Fitting a Nanobody to a DNA Ligase BRCT Domain

A serine on a surface loop stands out at this site, with hydrogen-bonding and greasy side chains of the starting nanobody gathered around it. The target is the BRCT domain of DNA ligase from Mycobacterium leprae. Nothing here was tested at the bench: all structures and binding outcomes are computed.

Target sequence: SVLPTCEGLTIVVTGSLAGFSRDDAKEAIVARGGKVAGSVSKKIAYVVVGDLPGYKYDKAVELGVPILNEDGFRLLLEQGPPVQQVVD

Starting nanobody: QVQLVESGGGLVQAGGSLRLSCAASGFDISVWRMEWYRQAPGKERELVAVLSEYGHGTRYADSVKGRFTISRDNAKNTVYLQMNSLKPEDTAVYYCNVWKELEDPDDLQYWGQGTQVTVSA

Predicted starting complex, target first:
Amino acid sequence: SVLPTCEGLTIVVTGSLAGFSRDDAKEAIVARGGKVAGSVSKKIAYVVVGDLPGYKYDKAVELGVPILNEDGFRLLLEQGPPVQQVVD
Amino acid sequence: QVQLVESGGGLVQAGGSLRLSCAASGFDISVWRMEWYRQAPGKERELVAVLSEYGHGTRYADSVKGRFTISRDNAKNTVYLQMNSLKPEDTAVYYCNVWKELEDPDDLQYWGQGTQVTVSA
């Protein structure tokens, strides 16, 4: 079994990942309680960007949506979102 | 009806060459992302080569850079993987995968059935 590290997150994947096929990446997100979307909007928690990304990468930059490379994606799957230090 | 058919695998001595083909029918490959994956016995499947949508870019796994070349023949609706300077470590089943990012949440994609490549020492 896997931990629900993506619970409540909607994630877009663009480009080619070395260790995940397109199907693998989607299944990994869903198995951990996340949702996969086809479009980038401000509601998207993360855009995962592989090699040779498409127009969705440009959209993520335009809208300021957080971007993960493949290592960041693996960390997200394992540990969930990083803890934000909100001390102020 | 959409089909992808891989061919061109086989047994080859180290240092040799093979060209894999992935022939598509039922759709026009010229605008799709084309990928080759391989899976050796007991190992996870890994991405080997990418030809991006519209053919604008290519990317290779570090282990095959300089030895493998992905290409496309639009007239034959076929993608190729030219494999030179083959090593025993390249032994695997090779799969072609094609997909196209869409605005809706379910992207279209298709897989071939795979072709065996065996490189003897």
């Amino acid at each position: 079994s896997v931990l629900p590290t993506c619970e409540g997150l909607t994630i877009v994947v663009t480009g080619s990942l070395a260790g995940f096929s397109r199907d693998d990446a989607k299944e990994a997100i869903v198995a951990r309680g996340g949702k996969v979307a086809g479009s980038v909007s401000k509601k998207i928690a993360y855009v995962v960007v592989g090699d040779l990304p498409g127009y969705k990468y440009d959209k993520a930059v335009e809208l300021g949506v957080p971007i993960l490379n493949e290592d960041g994606f693996r960390l997200l799957l394992e540990q969930g979102p990083p803890v934000q230090q909100v001390v102020d | 009806q959409v089909q992808l058919v891989e061919s061109g695998g086989g047994l080859v001595q180290a240092g040799g060459s093979l060209r894999l083909s992935c022939a598509a029918s039922g759709f026009d490959i010229s605008v799709w992302r084309m990928e080759w994956y391989r899976q050796a016995p007991g190992k996870e499947r890994e991405l080997v080569a990418v030809l991006s949508e519209y053919g604008h870019g290519t990317r290779y796994a570090d282990s095959v850079k300089g030895r493998f070349t992905i290409s496309r023949d639009n007239a034959k609706n076929t993608v190729y993987l030219q494999m030179n300077s083959l090593k025993p470590e390249d032994t695997a089943v090779y799969y072609c995968n094609v997909w196209k990012e869409l605005e809706d949440p379910d992207d279209l994609q298709y897989w071939g059935q795979g072709t065996q490549v065996t490189v003897s020492a």

Residues are numbered sequentially along each chain, without an antibody numbering scheme. The serine is target Ser16, hydrogen-bonded by the binder's Arg33 and Glu35 in CDR1. The binder's CDR2 covers target Leu52, while its CDR3 reaches target Thr14, Ser39, Lys56 and a charged helix bearing Arg22, Asp23 and Lys26. Each step applies swaps to the template, meaning the best binder so far, and is compared with it.

Q: The binder's Val50, in CDR2, rests against target Ser16 and Leu52. What does V50A do?

A: It is predicted to impair binding, so the template stays. Alanine hardly reaches either residue, and losing valine's branched side chain probably leaves a gap.

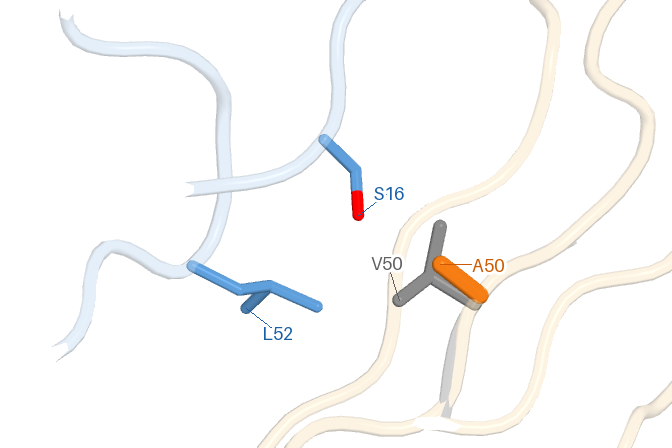
V50A beside target Ser16 and Leu52, with the old side chain gray, the new one orange and target residues blue. These views use one predicted model apiece and draw its polar contacts as dashes; a bond that most other predictions lack is treated as absent in the text.

Q: Binder framework residue Leu47 lies against target Ser16 and Ala18, with a backbone hydrogen bond to Ala18. Asp107 in CDR3 forms a salt bridge with target Arg22. What follows from L47E/D107N?

A: Predicted affinity is far lower, and the pair is dropped. No reliable bound arrangement emerges. Putting a charge in leucine's snug position could be costly, but this step cannot separate the swaps.

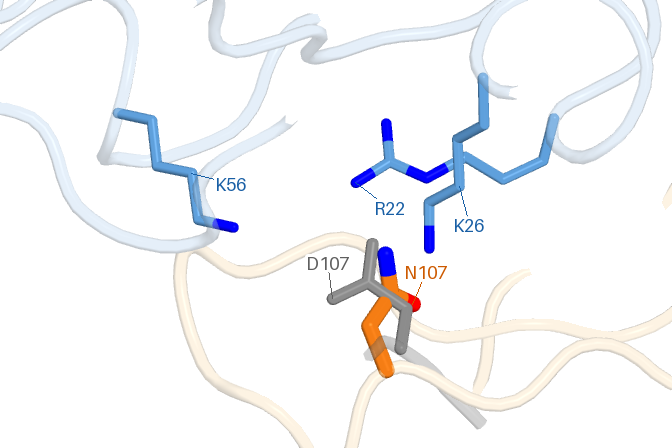
D107N overlaid on the template's pose, near target Arg22, Lys26 and Lys56.

Q: The binder's Gln109, in CDR3, leans on target Arg22 and hydrogen-bonds to Asp23. How does Q109E fare?

A: Predicted binding is about the same, and glutamine stays. Glutamate still meets Arg22 and bonds to the backbone of Asp23, but sits near that residue's negative charge. Attraction and repulsion may cancel.

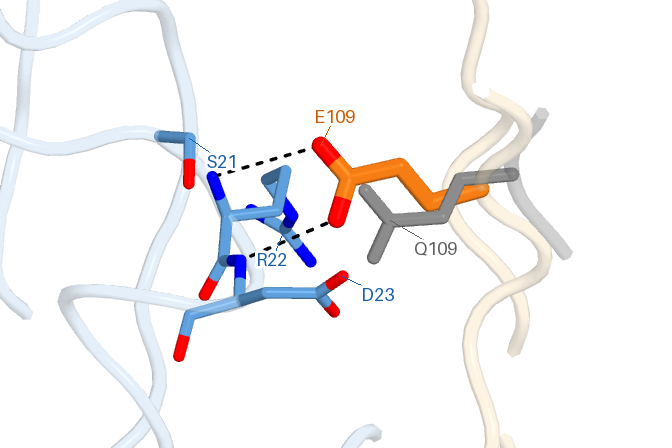
Q109E with target Ser21, Arg22 and Asp23.

Q: The binder's Ser52, in CDR2, touches target Leu52, and Pro105 in CDR3 touches target Ala37. What about S52A/P105F?

A: Predicted affinity hardly moves, and neither swap is kept. Alanine preserves the Leu52 contact, while phenylalanine only grazes target Gly38. The serine hydroxyl seems dispensable, and the ring finds little to cover.

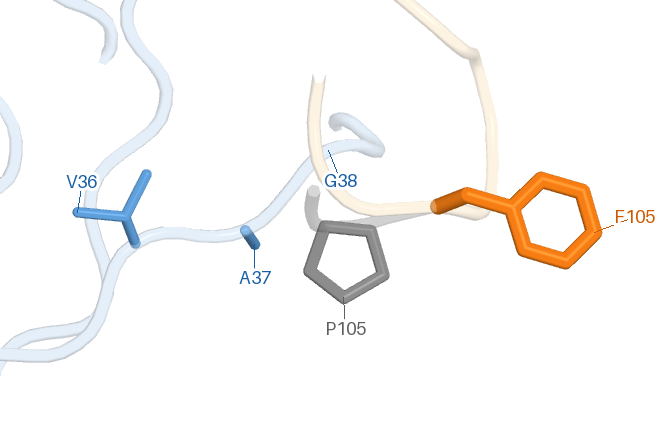
P105F near target Val36, Ala37 and Gly38.

Q: The binder's Glu101, in CDR3, hydrogen-bonds to target Thr14 and the Gly15 backbone and lies against Lys56. With Leu47 still on target Ser16 and Ala18, what does L47R/E101P do?

A: The pair is predicted to impair binding and is set aside. Arginine bonds to the Ser16 backbone and forms a salt bridge with target Asp51, but gives up Ala18. Proline makes no lasting contact, and binder Trp99 loses Gly15. The losses apparently outweigh the gains, though either swap could be responsible.

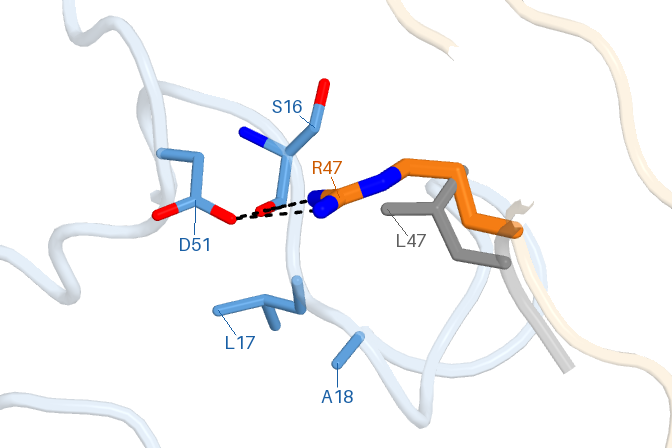
L47R among target Ser16, Leu17, Ala18 and Asp51.

Q: The binder's Asp104, in CDR3, only brushes target Gly38. Does D104Q matter?

A: Predicted affinity is essentially unchanged, so the template stands. Glutamine is just as loosely engaged, suggesting that the charge here matters little.

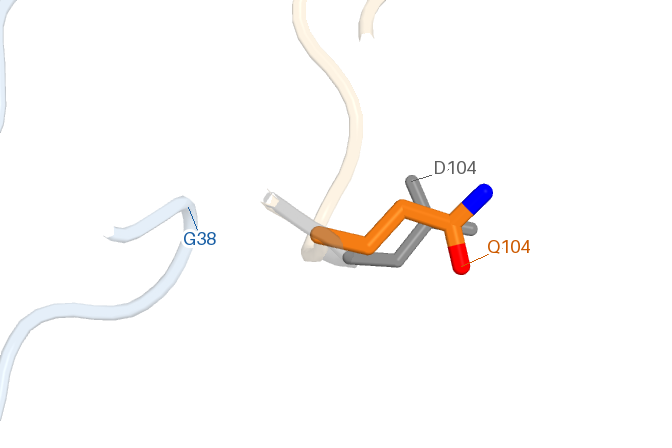
D104Q beside target Gly38.

Q: Binder Ser52 sits against target Leu52, and the backbone of Leu102 in CDR3 hydrogen-bonds to target Lys56. What comes of S52F/L102D?

A: This variant is predicted to impair binding severely and is discarded. The model cannot place it with confidence. Phenylalanine may crowd a spot that accepts serine or alanine, or aspartate may disturb the already acidic CDR3.

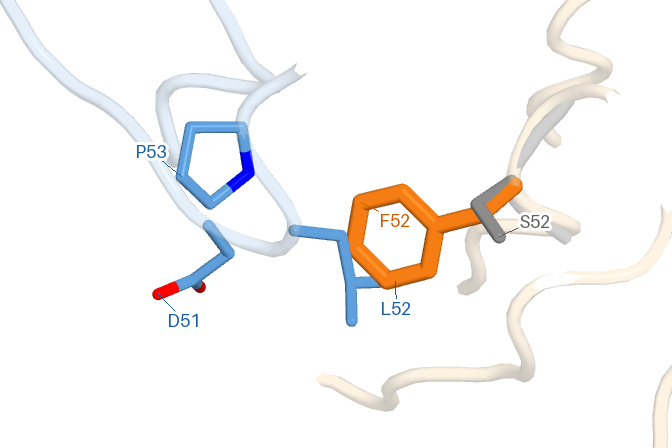
S52F overlaid on the template's pose, by target Asp51, Leu52 and Pro53.

Q: Binder Leu47 covers target Ser16 and Ala18, while Glu101 bonds to target Thr14 and Gly15. What if both shrink, in L47V/E101S?

A: Predicted affinity is much lower, and the template is retained. There is no trustworthy complex to inspect. The shorter side chains may fall short of their partners, but their separate effects are unknown.

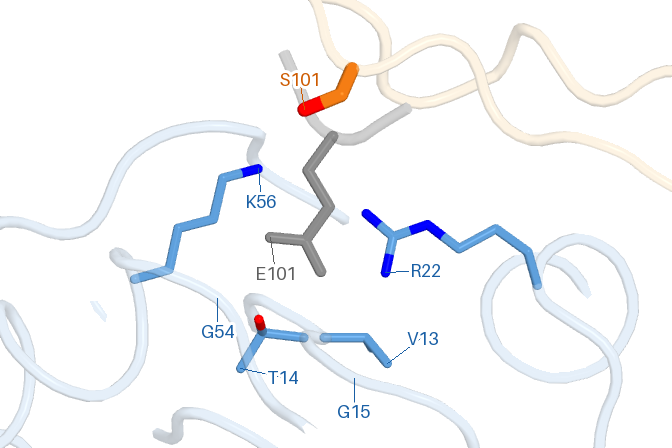
E101S overlaid on the template's pose, near target Thr14, Gly15 and Lys56.

Q: Binder framework residue Glu46 skims target Ala18, much as Asp104 skims target Gly38. What is the effect of E46Y/D104H?

A: Together they are predicted to improve binding, and this variant becomes the template. Both new side chains remain at the fringe, and binder Arg59 even loses its salt bridge to target Asp51. The contacts do not explain the gain, and neither swap can claim it alone.

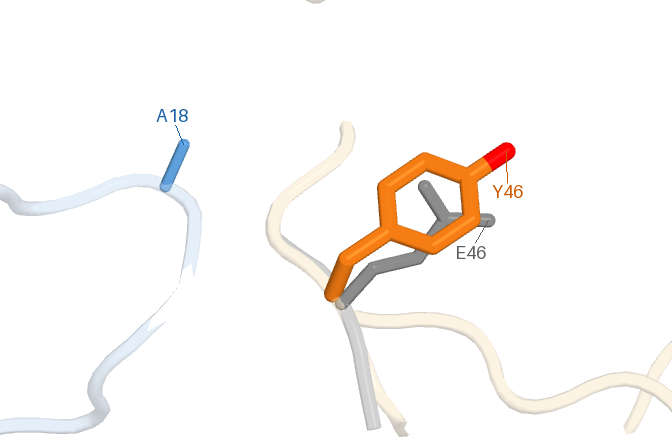
E46Y beside target Ala18.

Q: The binder's new Tyr46 makes only glancing contact with target Ala18. What happens with Y46D?

A: Predicted affinity is lower, so tyrosine stays. Aspartate is similarly marginal, leaving no contact change to blame. Since the earlier glutamate was also acidic, this position may prefer a neutral or aromatic residue.

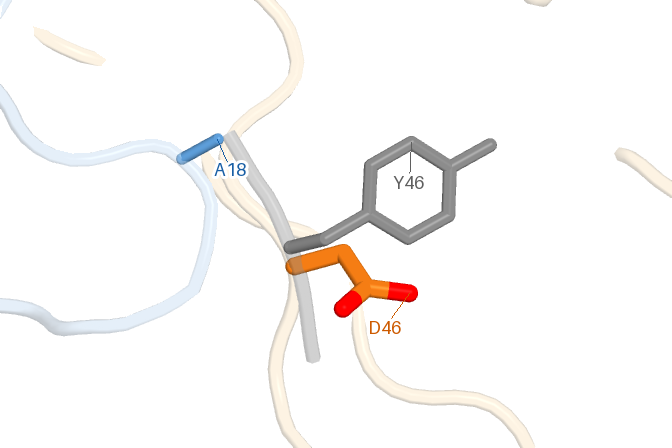
Y46D beside target Ala18.

Q: In this template, binder Glu103 in CDR3 hydrogen-bonds to target Ser39 and Tyr55 and rests on the Tyr55 ring. How does E103D compare?

A: The predictions are about level, and glutamate remains. Aspartate keeps the Tyr55 contacts and the backbone bond to Ser39, though the side-chain bond to Ser39 goes and binder Pro105 leaves target Val36. Either length of acid seems adequate.

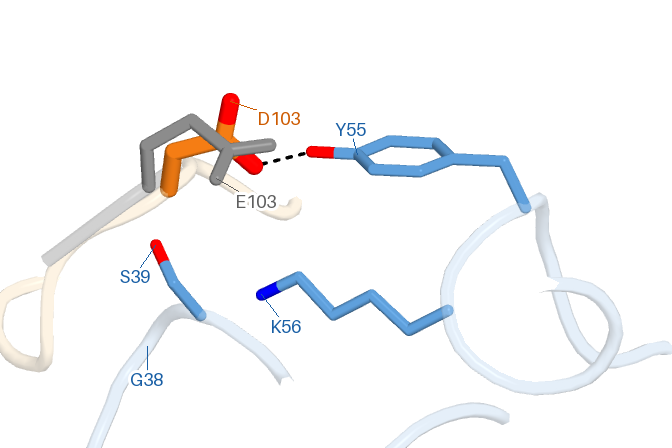
E103D with target Gly38, Ser39, Tyr55 and Lys56.

Q: Binder Asp107 now forms salt bridges with target Arg22 and Lys26. What does D107N do by itself?

A: It makes little difference to predicted binding and is not adopted. Asparagine scarcely meets Arg22, while binder Arg33 and Pro105 lose contacts with target Gly15 and Lys26, respectively. The salt bridges evidently add little, perhaps because water competes for them. This casts suspicion on L47E in the earlier pairing, although the template was different then.

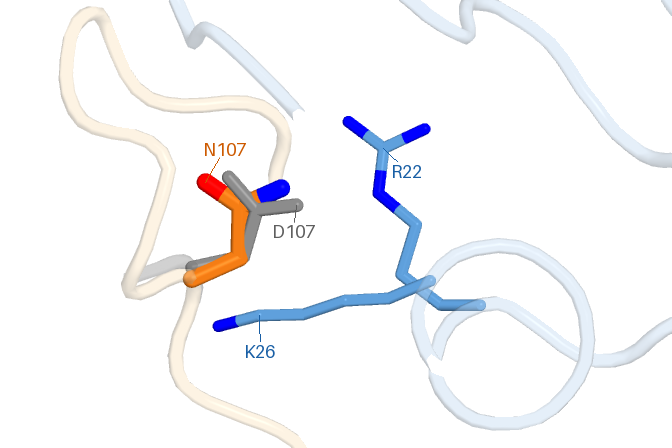
D107N facing target Arg22 and Lys26.

Q: Binder Leu102 holds target Lys56 through its backbone. What is the result of L102A?

A: Predicted affinity stays roughly where it was, as does the template. Alanine makes the same backbone bond, so the leucine side chain appears to contribute little.

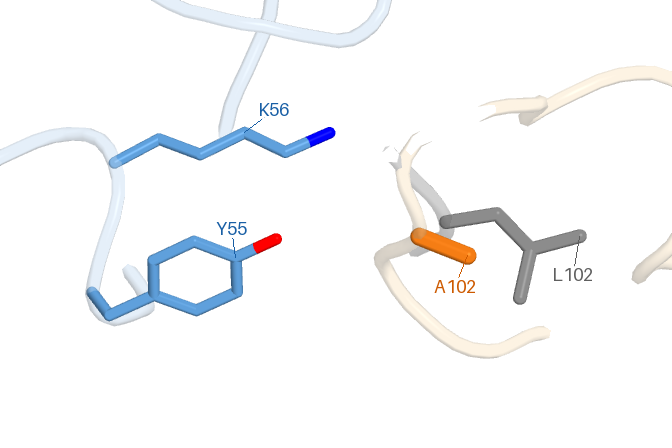
L102A near target Tyr55 and Lys56.

Q: Binder Asp107 is still paired with target Arg22 and Lys26. How does D107Y turn out?

A: Predicted affinity is higher, and tyrosine enters the template. It lies against target Arg22, Asp23 and Lys26 and hydrogen-bonds to Asp23, while binder Asp106 takes over the salt bridges. Binder Glu103 gains target Gly38 but loses its packing with Tyr55 and backbone bond to Ser39, and Pro105 releases Lys26. An aromatic ring suits the long stems of arginine and lysine, and that coverage may explain why tyrosine helps where asparagine does not.

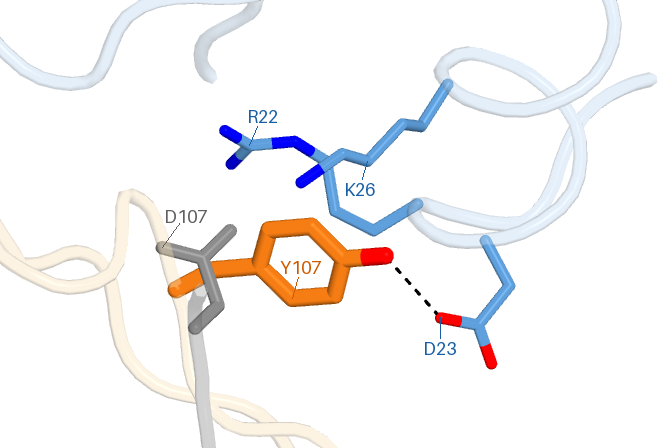
D107Y with target Arg22, Asp23 and Lys26.

Q: The binder's Asp106, in CDR3, now pairs with target Arg22 and Lys26. Its backbone, like that of Leu102, bonds to target Lys56. What does L102I/D106R bring?

A: Predicted binding is far weaker, and the template is unchanged. Neither new residue holds a stable contact. Binder Glu101 loses target Thr14 and Trp99 loses Gly15, although Glu101 gains a salt bridge to Lys56 and His104 engages Gly38. Arginine is plausibly repelled by the basic patch, but isoleucine may also reshape the loop.

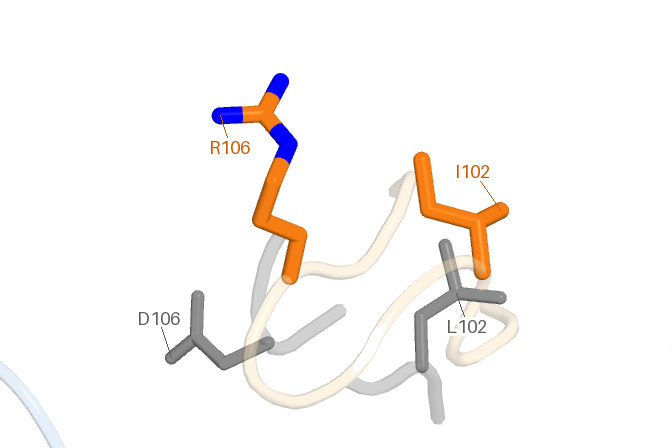
L102I/D106R, with the old binder overlaid on the new pose and no target residues drawn.

Q: Binder Glu103 touches target Gly38 and bonds to Ser39 and Tyr55, while Asp106 pairs with target Arg22 and Lys26. Where does E103L/D106L lead?

A: It is predicted to impair binding greatly and goes no further. No convincing complex is found. Leucine can supply neither side-chain hydrogen bonds nor salt bridges, so either replacement could hurt.

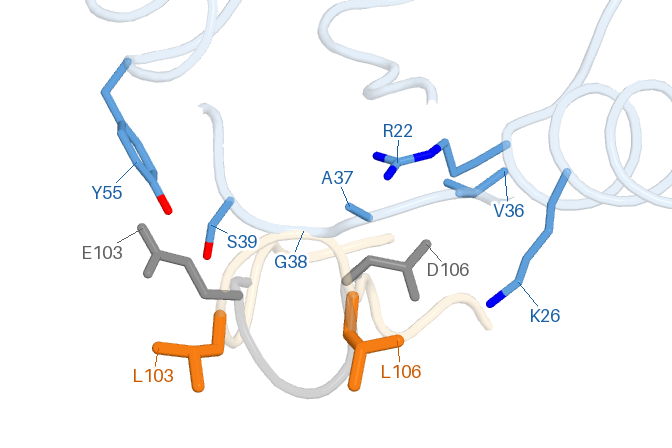
E103L/D106L overlaid on the template's pose, near target Arg22, Lys26, Ser39 and Tyr55.

Q: Binder Leu102 bonds through its backbone to target Lys56, and Glu103 bonds to target Ser39 and Tyr55. What about L102F/E103I?

A: Predicted affinity drops sharply, so both swaps are left behind. The binder's placement becomes uncertain. Isoleucine removes the polar group at 103, and phenylalanine may be too bulky at 102, but neither is tested alone.

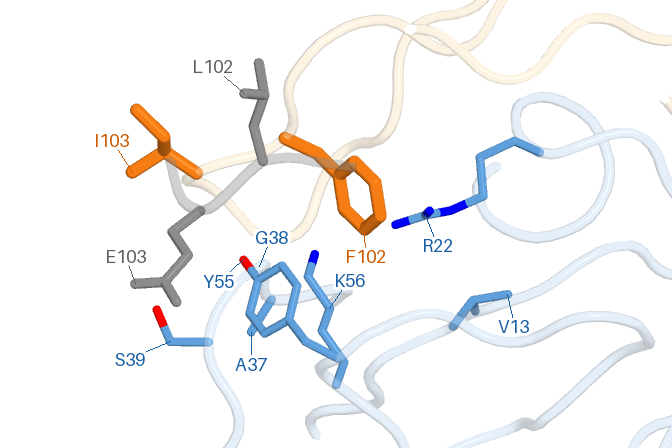
L102F/E103I overlaid on the template's pose, near target Ser39, Tyr55 and Lys56.

Q: Binder Glu101 bonds to target Thr14 and Gly15, and Asp106 to target Arg22, Lys26 and Lys56. What does E101S/D106E do?

A: The prediction is for much weaker binding, and the template holds. The model settles on no dependable arrangement. Position 106 keeps its charge, and an earlier E101S variant also fared badly, so losing Glu101 is the likelier cause, though a longer acid at 106 may fit poorly too.

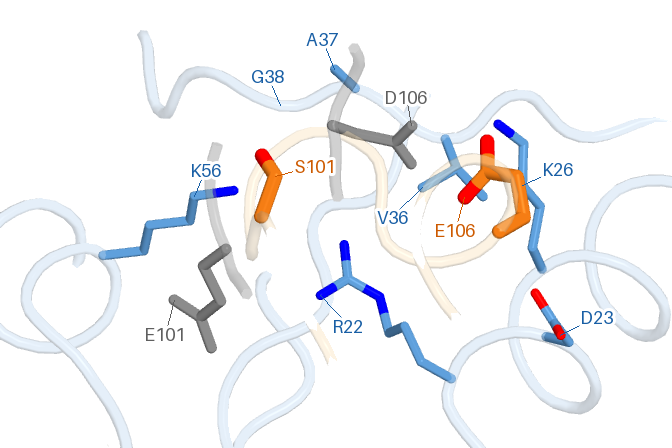
E101S/D106E overlaid on the template's pose, near target Arg22, Lys26 and Lys56.

The best design overall carries E46Y/D104H/D107Y. Its predicted binding is far better than that of the starting nanobody, with moderate confidence in the modelled interface.

Final nanobody: QVQLVESGGGLVQAGGSLRLSCAASGFDISVWRMEWYRQAPGKERYLVAVLSEYGHGTRYADSVKGRFTISRDNAKNTVYLQMNSLKPEDTAVYYCNVWKELEHPDYLQYWGQGTQVTVSA

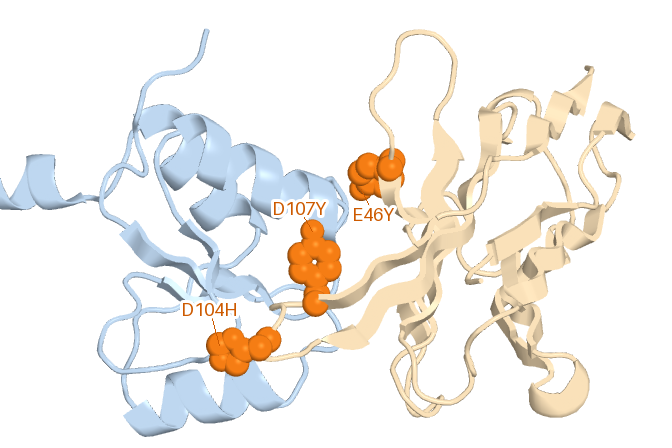
The final complex, with the target pale blue, the binder pale orange and side chains that differ from the start as orange spheres.

What does this target want from a binder? Around target Ser16, Ala18 and Leu52, the predictions favor close nonpolar packing from binder Leu47 and Val50, with a small residue at 52. Binder Arg33, Glu35, Trp99 and Trp111 also carry the modelled interface, but are never varied. At the edge, binder position 46 does better with tyrosine than with aspartate.

In the binder's CDR3, the predictions favor Glu101 reaching target Thr14 and Gly15, an acid at 103 for target Ser39 and Tyr55, and Asp106 facing target Arg22 and Lys26, with Tyr107 lying along that helix. Position 102 appears to work through its backbone and accepts leucine or alanine.

The predictions argue against shrinking binder Val50, replacing Leu47 or Glu101, adding bulk at 52, making 103 or 106 greasy, and placing a positive charge at 106. Apart from the Val50 result, these cautions come from paired swaps, so they are less certain for any single position.